An antibody Fv against a Chromatiales acyl carrier protein

The starting design is an antibody Fv that sits across helices and an adjoining loop of an acyl carrier protein from Chromatiales. Nothing here is measured: structures and outcomes alike are computed predictions.

Target: MNERDLETAVLRALERAAGGLGDRPIEPERPLAEQFDLDSDRFFAILARETGIDIPVAERAKLVTLSACLDYLSGDLSA

Starting design: VH: EVQLVESGGGLVQPGGSLRLSCAASGFTFSNSEMHWVRQAPGKGLEWVGLIDTSNRNTIYDPKFQDRATISADNSKNTAYLQMNSLRAEDTAVYYCARFVSTYRLYWGQGTLVTVSS VL: DIQMTQSPSSLSASVGDRVTITCRASRDIGIWLNWYQQKPGKAPKVLIYYANSLQEGVPSRFSGSGSGTDYTLTISSLQPEDFATYYCLQLLDDPATFGQGTKVEIK

The two are predicted to dock like this:
């Protein structure tokens, strides 16, 4: 799964777990739960299913922004 | 910090070849999507192609596919663009870029290639 | 390939003017549209991503709008530092393609 596929998967999971995104801007470094009415459990369930990547509960507390999610899924810890 | 330094530009004759280098630092190069973009003097930006350094898959704009080769050496954190059969219209500044996401595209400073008799 | 048609090719405006630049895609590209600013001798700098999301550190006078095939970059009150060339870029499909650019000159 390339970088654009991962980005698409995260945005899709966010849209589904927030009941739609509308035309609102997305701030990649701001907590997603502050930007959207986000069901976090549903978000991570959809994201793990769509990517096939395991997201342990311990990691979820760190994955609060779009950038953090993408970095975790890509395996790029130095970004 | 992410740094990308292009080199290998200069004067070449029509019909010749050139190999550009993009030396990378500040990130995990071996799991990266590296792009090449060029810009002719006074003209717009033009995408050449990319390489996924994790699996060596490449994608090219069709207009370059017959004469451009993008490669990478993960032991040197370096991406390459080989251009063959150069023509005057290939005169441009060539940039490499690291694609992390649509909002995190990091550019090098560019290297000038001049194709002239 | 997805063609991006950008207009105008150039414009001149005074400090404080509202500036509007448009891009049209040859097919629906959704949110996968970036706007870039490029100053002479420099690499491009992203201003807007996801069609309407403002990059961190970019002044709020810049905004993006549009969806489907028609996209707009707006500078609400032009400043002297906004002298540059602006490009749209589609990232939906390979090859990634740029608009031809819009040169903004300040009087």
């Amino acid at each position: 799964m390339n970088e654009r596929d991962l980005e698409t998967a995260v945005l899709r999971a966010l849209e589904r777990a927030a009941g739609g995104l509308g035309d609102r801007p997305i701030e990649p470094e701001r907590p997603l739960a502050e930007q959207f009415d986000l069901d976090s459990d549903r978000f991570f369930a959809i994201l793990a299913r769509e990517t096939g990547i395991d997201i342990p509960v311990a990691e979820r507390a760190k994955l609060v922004t779009l950038s953090a999610c993408l970095d975790y899924l890509s395996g790029d810890l130095s970004a | 910090e992410v740094q990308l330094v292009e080199s290998g530009g200069g004067l070449v004759q029509p019909g010749g070849s050139l190999r550009l280098s993009c030396a990378a630092s500040g990130f995990t190069f071996s799991n990266s999507e590296m792009h090449w973009v060029r810009q002719a003097p006074g003209k717009g930006l033009e995408w050449v192609g990319l390489i996924d350094t994790s699996n060596r898959n490449t994608i090219y704009d069709p207009k370059f596919q017959d004469r451009a080769t993008i490669s990478a050496d993960n032991s040197k954190n370096t991406a390459y663009l080989q251009m063959n059969s150069l023509r005057a219209e290939d005169t441009a500044v060539y940039y490499c870029a690291r694609f992390v996401s649509t909002y995190r595209l990091y550019w090098g400073q560019g290297t000038l290639v001049t194709v002239s008799s | 390939d997805i063609q991006m048609t950008q207009s105008p090719s150039s414009l001149s405006a005074s400090v404080g003017d509202r500036v509007t630049i448009t891009c049209r895609a040859s097919r629906d590209i959704g949110i996968w549209l970036n706007w870039y600013q490029q100053k002479p001798g420099k690499a491009p700098k992203v201003l807007i991503y996801y069609a309407n999301s403002l990059q961190e550190g970019v002044p709020s006078r810049f905004s993006g709008s549009g969806s489907g095939t028609d996209y707009t970059l707006t500078i609400s009150s032009l400043q002297p530092e906004d002298f540059a060339t602006y490009y749209c870029l589609q990232l939906l499909d390979d090859p990634a393609t740029f608009g031809q650019g819009t040169k903004v000159e300040i009087k």

Numbering is sequential along each chain. HC and LC mark the binder's heavy and light chains, and numbered residues without a prefix are the target's.

HC Thr102 and LC Tyr50 hydrogen-bond to target Glu7, while HC Phe99 and LC Asp94 meet Arg4. Binder aromatic rings cover Leu11, Ile26, Pro28, Leu66 and Leu70. Each mutant is built on, and compared with, the baseline, meaning the best design so far.

LC p.Tyr50Gln replaces a CDR-L2 ring that hydrogen-bonds to Glu7 and lies against Glu7, Leu11, Ile26 and Leu66. The result is a large loss of predicted affinity. The mutant cannot be placed reliably on the target. Glutamine can donate a hydrogen bond, but probably cannot cover this hydrophobic patch.

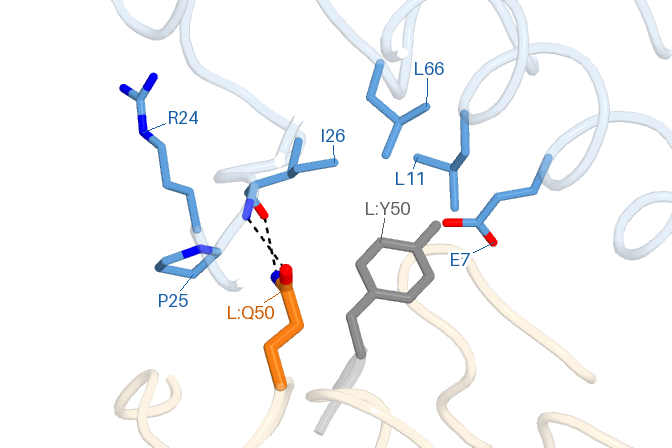
LC p.Tyr50Gln, with the old side chain gray, the new one orange and target residues, including Glu7, Leu11, Ile26 and Leu66, blue. Dashes in these pictures mark polar contacts in a single prediction; some don't hold up in repeat predictions, and the text doesn't count them.

HC p.Tyr103His comes with LC p.Tyr49Asn. Both tyrosines touch Pro28, and the HC one also covers Leu66 and Leu70 and hydrogen-bonds to Ser67. Relative to the baseline, the pair probably binds far worse. No dependable pose emerges. Smaller, more polar residues may leave this surface exposed, though neither mutation can be blamed individually.

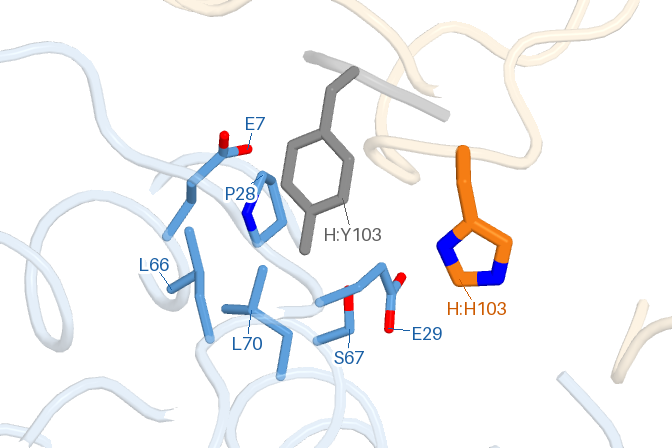
HC p.Tyr103His laid onto the earlier pose, near target Pro28, Leu66, Ser67 and Leu70.

HC p.Arg98Asn changes a CDR-H3 residue salt-bridged to Asp76. Here, predicted binding gets worse. The new contacts are uncertain, but a short, neutral side chain presumably gives up the attraction to that acid.

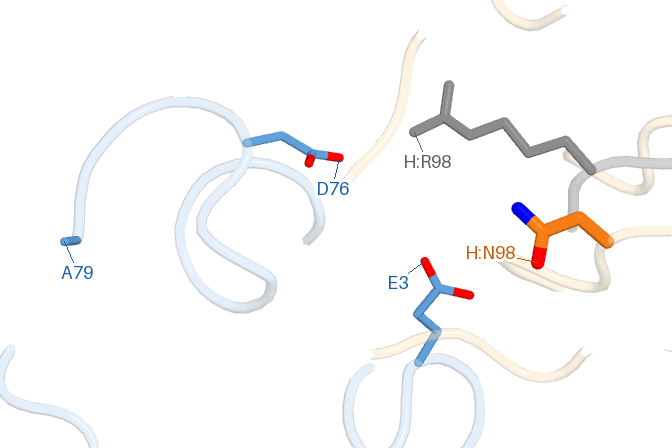
HC p.Arg98Asn with target Glu3, Asp76 and Ala79.

LC p.Tyr50Val again replaces the ring spanning Glu7, Leu11, Ile26 and Leu66. On its own, it appears to strongly disfavor modelled binding. The pose is unresolved. Hydrophobicity alone seems insufficient, since valine lacks both the reach and the hydroxyl of tyrosine.

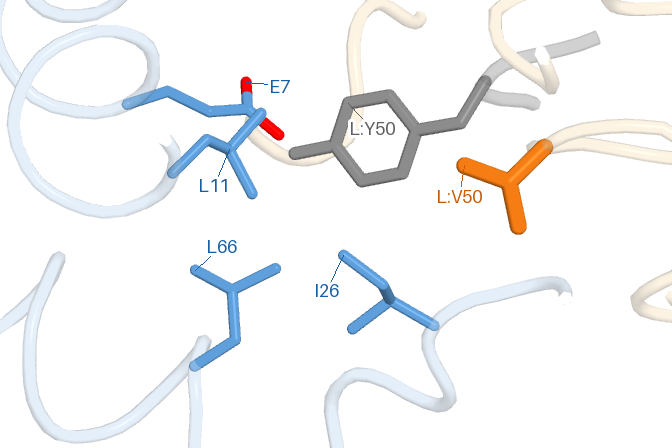
LC p.Tyr50Val with target Glu7, Leu11, Ile26 and Leu66.

HC p.Ser101Arg comes with LC p.Trp32Phe. The CDR-H3 serine only grazes Glu7 and Leu70, while the CDR-L1 tryptophan rests on Glu7, Thr8 and Leu11. The pair yields a predicted affinity gain and joins the baseline. The arginine forms salt bridges with Glu3 and Asp71, lies along Leu70, and hydrogen-bonds to Ser74 and the Leu70 backbone. The phenylalanine keeps the tryptophan's partners. Charge pairing is a plausible cause, although this mutant does not separate the mutations.

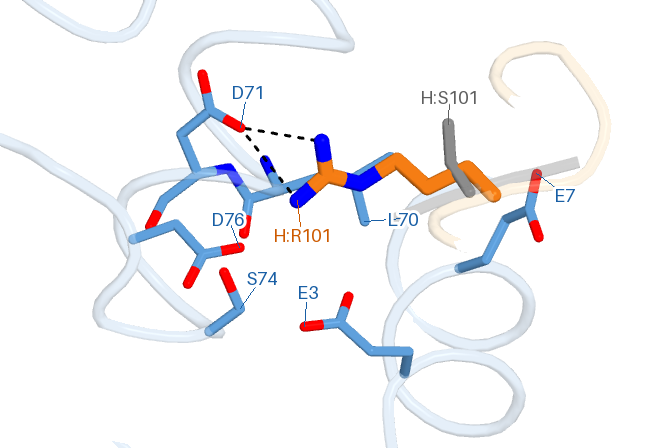
HC p.Ser101Arg with target Glu3, Leu70, Asp71 and Ser74.

HC p.Phe99Gln replaces a CDR-H3 ring lying against Arg4. Compared with the baseline, it is expected to bind far worse. Glutamine still touches Arg4, but HC Tyr103 loses Ser67 and Leu70, and HC Arg104 loses a recently gained salt bridge to Glu29. The ring may therefore brace the loop.

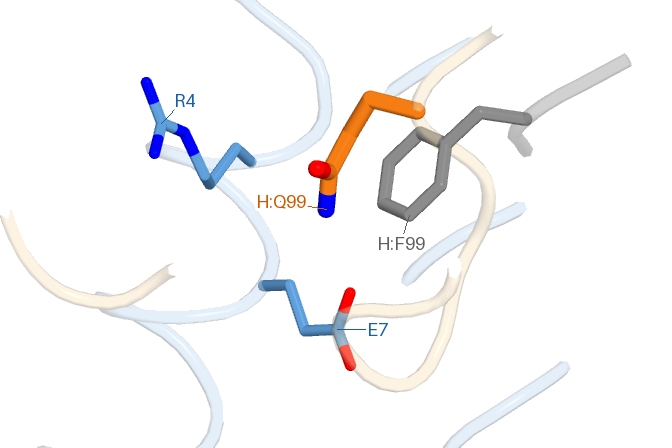
HC p.Phe99Gln with target Arg4 and Glu7.

HC p.Phe99Asp and HC p.Arg101Phe change both the ring on Arg4 and the arginine bridging Glu3 and Asp71. For this pair, computed binding gets much worse. There is no trustworthy pose to inspect. Removing a positive charge and adding a negative one near target acids could contribute, as could losing the ring on Arg4.

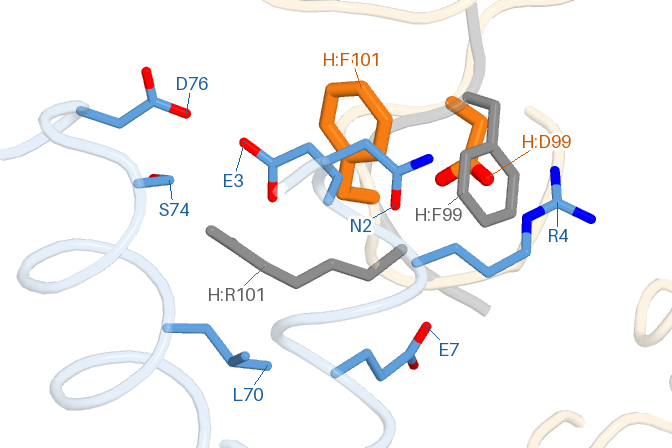
HC p.Phe99Asp and HC p.Arg101Phe laid onto the earlier pose, near target Glu3, Arg4, Glu7 and Leu70.

LC p.Leu92Pro alters a CDR-L3 residue that just brushes Arg4. By itself, it appears to disfavor predicted binding. The proline's backbone hydrogen-bonds to Arg4 and HC Phe99 reaches Glu3, while HC Arg101 loses Ser74. These mixed changes do not clearly explain the result.

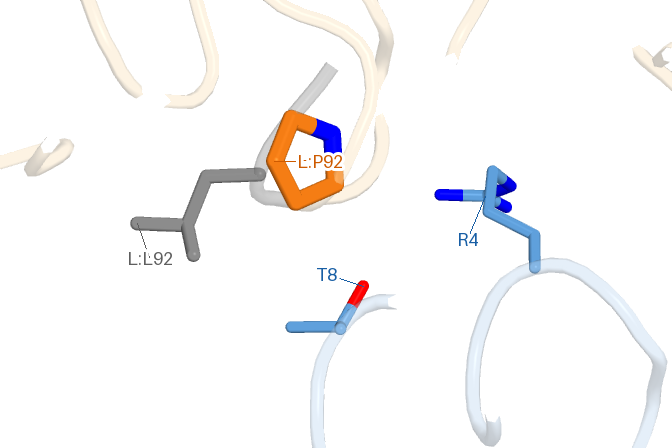
LC p.Leu92Pro with target Arg4 and Thr8, the old binder laid onto the new pose.

LC p.Tyr50Phe removes just the hydroxyl that bonds to Glu7. Predicted affinity falls. The ring still covers Glu7, Leu11, Ile26 and Leu66, so the hydrogen bond itself probably matters. The larger losses with glutamine and valine suggest that the ring contributes too.

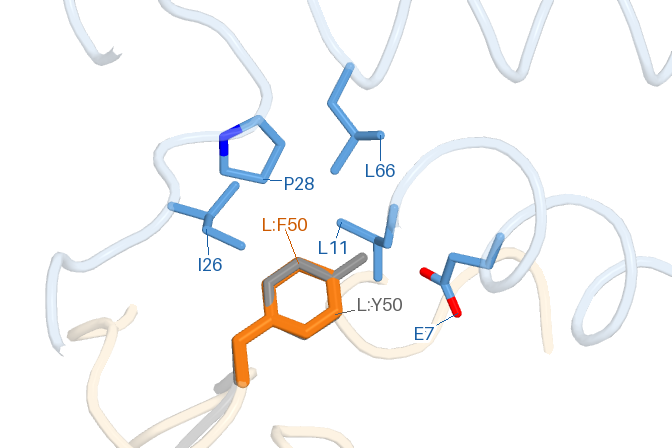
LC p.Tyr50Phe with target Glu7, Leu11, Ile26 and Leu66.

LC p.Ser53His replaces a CDR-L2 serine hydrogen-bonded to the Ile26 backbone. Relative to the baseline, it is predicted to bind far worse. Histidine presses against Pro25, Ile26 and Glu27 without that bond, and HC Arg101 loses its salt bridge to Glu3. The bulkier side chain may crowd the target loop.

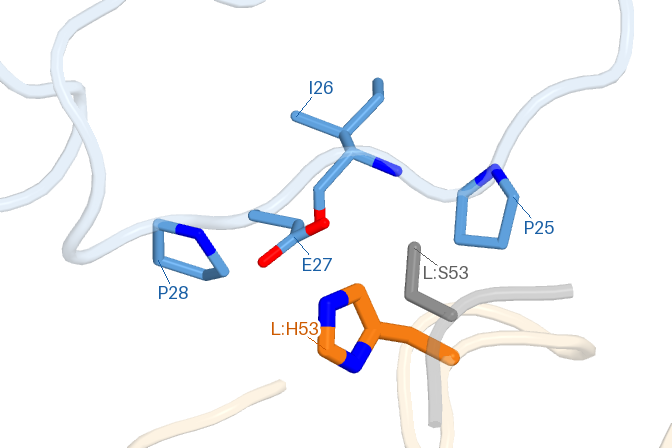
LC p.Ser53His with target Pro25, Ile26, Glu27 and Pro28.

HC p.Arg101Met exchanges the arginine that engages Glu3, Leu70, Asp71 and Ser74 for a long, neutral residue. In this case, modelled binding gets much worse. Methionine touches Glu7 and Leu70 but makes no salt bridges or hydrogen bonds, suggesting that length cannot substitute for the charged tip.

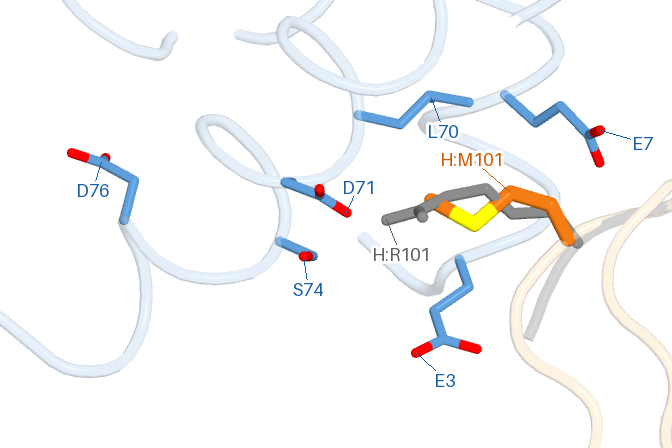
HC p.Arg101Met with target Glu3, Glu7, Leu70, Asp71 and Ser74.

HC p.Thr102Trp changes a CDR-H3 residue that hydrogen-bonds to Glu7 through both side chain and backbone. Taken alone, it appears to favor predicted binding, and it enters the baseline. Tryptophan keeps the backbone bond and spreads over Glu7, Pro28, Leu66, Ser67 and Leu70. The pose shifts: HC Tyr103 leaves Pro28 and Ser67, and HC Glu33 reaches Asn2 and Arg4. The broad indole probably suits this largely hydrophobic patch, though the rearrangement may also help.

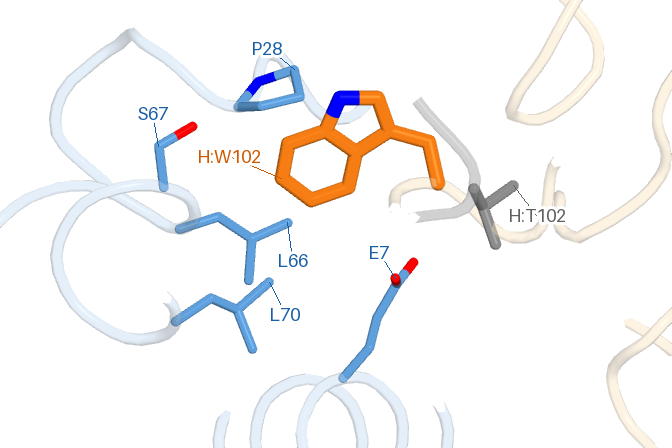
HC p.Thr102Trp with target Glu7, Pro28, Leu66, Ser67 and Leu70.

HC p.Tyr103Asn replaces a tyrosine that now lies on Arg4, Glu7 and Leu11 and hydrogen-bonds to Thr8 and, through its backbone, Glu7. Predicted affinity is about level, and the baseline stands. Asparagine keeps only the backbone bond. New packing by LC Phe32 on Thr8 and LC Tyr50 on Glu7 may offset the losses.

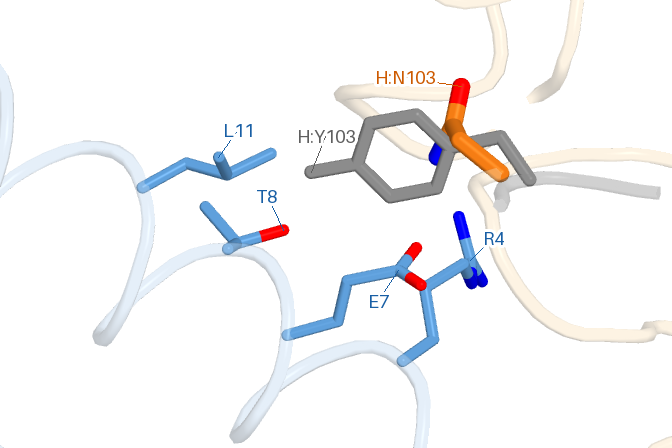
HC p.Tyr103Asn with target Arg4, Glu7, Thr8 and Leu11.

HC p.Arg101Thr shortens the arginine, which in this pose pairs with Asp71, rests on Leu70 and bonds to its backbone. Against the baseline, the mutant is expected to bind worse. Threonine merely touches Glu7 and Leu70, and the pose shifts, taking HC Trp102 off Pro28 and Leu66. As with methionine, the missing charge is a likely cause.

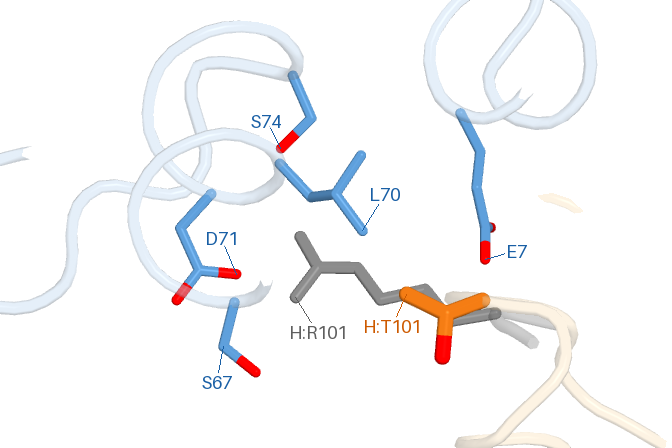
HC p.Arg101Thr with target Glu7, Leu70 and Asp71.

LC p.Ser53Ala removes the hydroxyl from a serine that now only skims Ile26. Here, computed binding stays about where it was, and the serine is retained. Alanine lightly touches Pro25 and Ile26. Set beside the histidine mutant, this suggests that small size matters more than the hydroxyl.

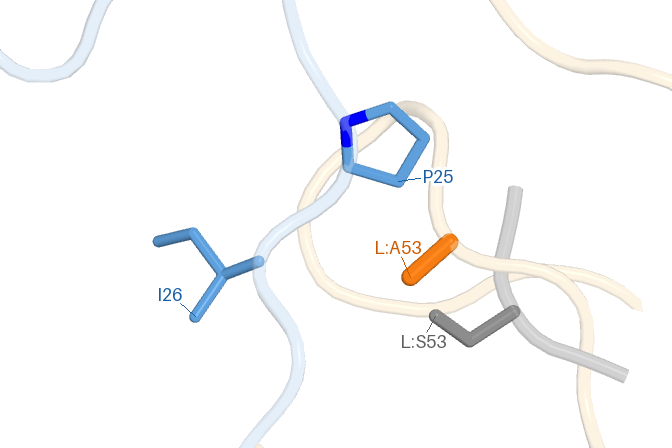
LC p.Ser53Ala with target Pro25 and Ile26.

LC p.Ala96Phe enlarges a CDR-L3 residue that has no consistent target contact. On its own, it appears to favor modelled binding, and it is kept. The ring settles against Arg4, LC Ile31 gains Leu11, and LC Ser53 regains its bond to Ile26, although HC Trp102 loses Glu7. Aromatic faces pair well with arginine, which may explain the gain.

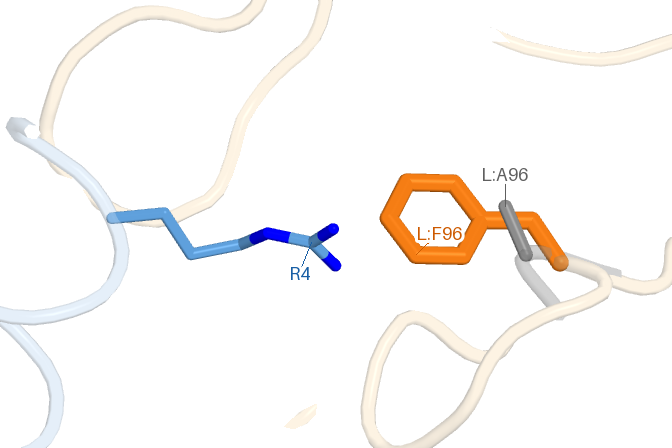
LC p.Ala96Phe with target Arg4.

The best design overall carries HC p.Ser101Arg, HC p.Thr102Trp, LC p.Trp32Phe and LC p.Ala96Phe. It is predicted to bind far better than the start, with a confidently modelled interface.

Final design: VH: EVQLVESGGGLVQPGGSLRLSCAASGFTFSNSEMHWVRQAPGKGLEWVGLIDTSNRNTIYDPKFQDRATISADNSKNTAYLQMNSLRAEDTAVYYCARFVRWYRLYWGQGTLVTVSS VL: DIQMTQSPSSLSASVGDRVTITCRASRDIGIFLNWYQQKPGKAPKVLIYYANSLQEGVPSRFSGSGSGTDYTLTISSLQPEDFATYYCLQLLDDPFTFGQGTKVEIK

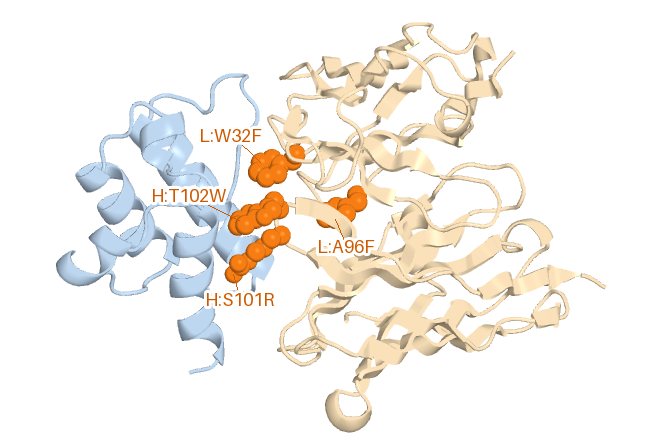
The whole final complex, with the target pale blue, the binder pale orange and side chains that differ from the start as orange spheres.

Against this target, the predictions favor aromatic cover backed by well-placed polar groups. They prefer arginine at HC 101 for Glu3 and Asp71, tryptophan at HC 102 over Pro28, Leu66 and Leu70, and tyrosine at LC 50, with its ring on Leu11 and Ile26 and its hydroxyl on Glu7. Around Arg4 they favor phenylalanines at HC 99 and LC 96, alongside salt bridges from HC Glu33 and LC Asp94, neither tested by mutation. LC 53 does best small, and HC 103 tolerates asparagine once HC Trp102 is present. The predictions argue against neutral replacements for HC Arg101, polar residues at HC 99, bulk at LC 53, proline at LC 92, loss of either the ring or the hydroxyl at LC 50 and, at least in the starting pose, asparagine at HC 98.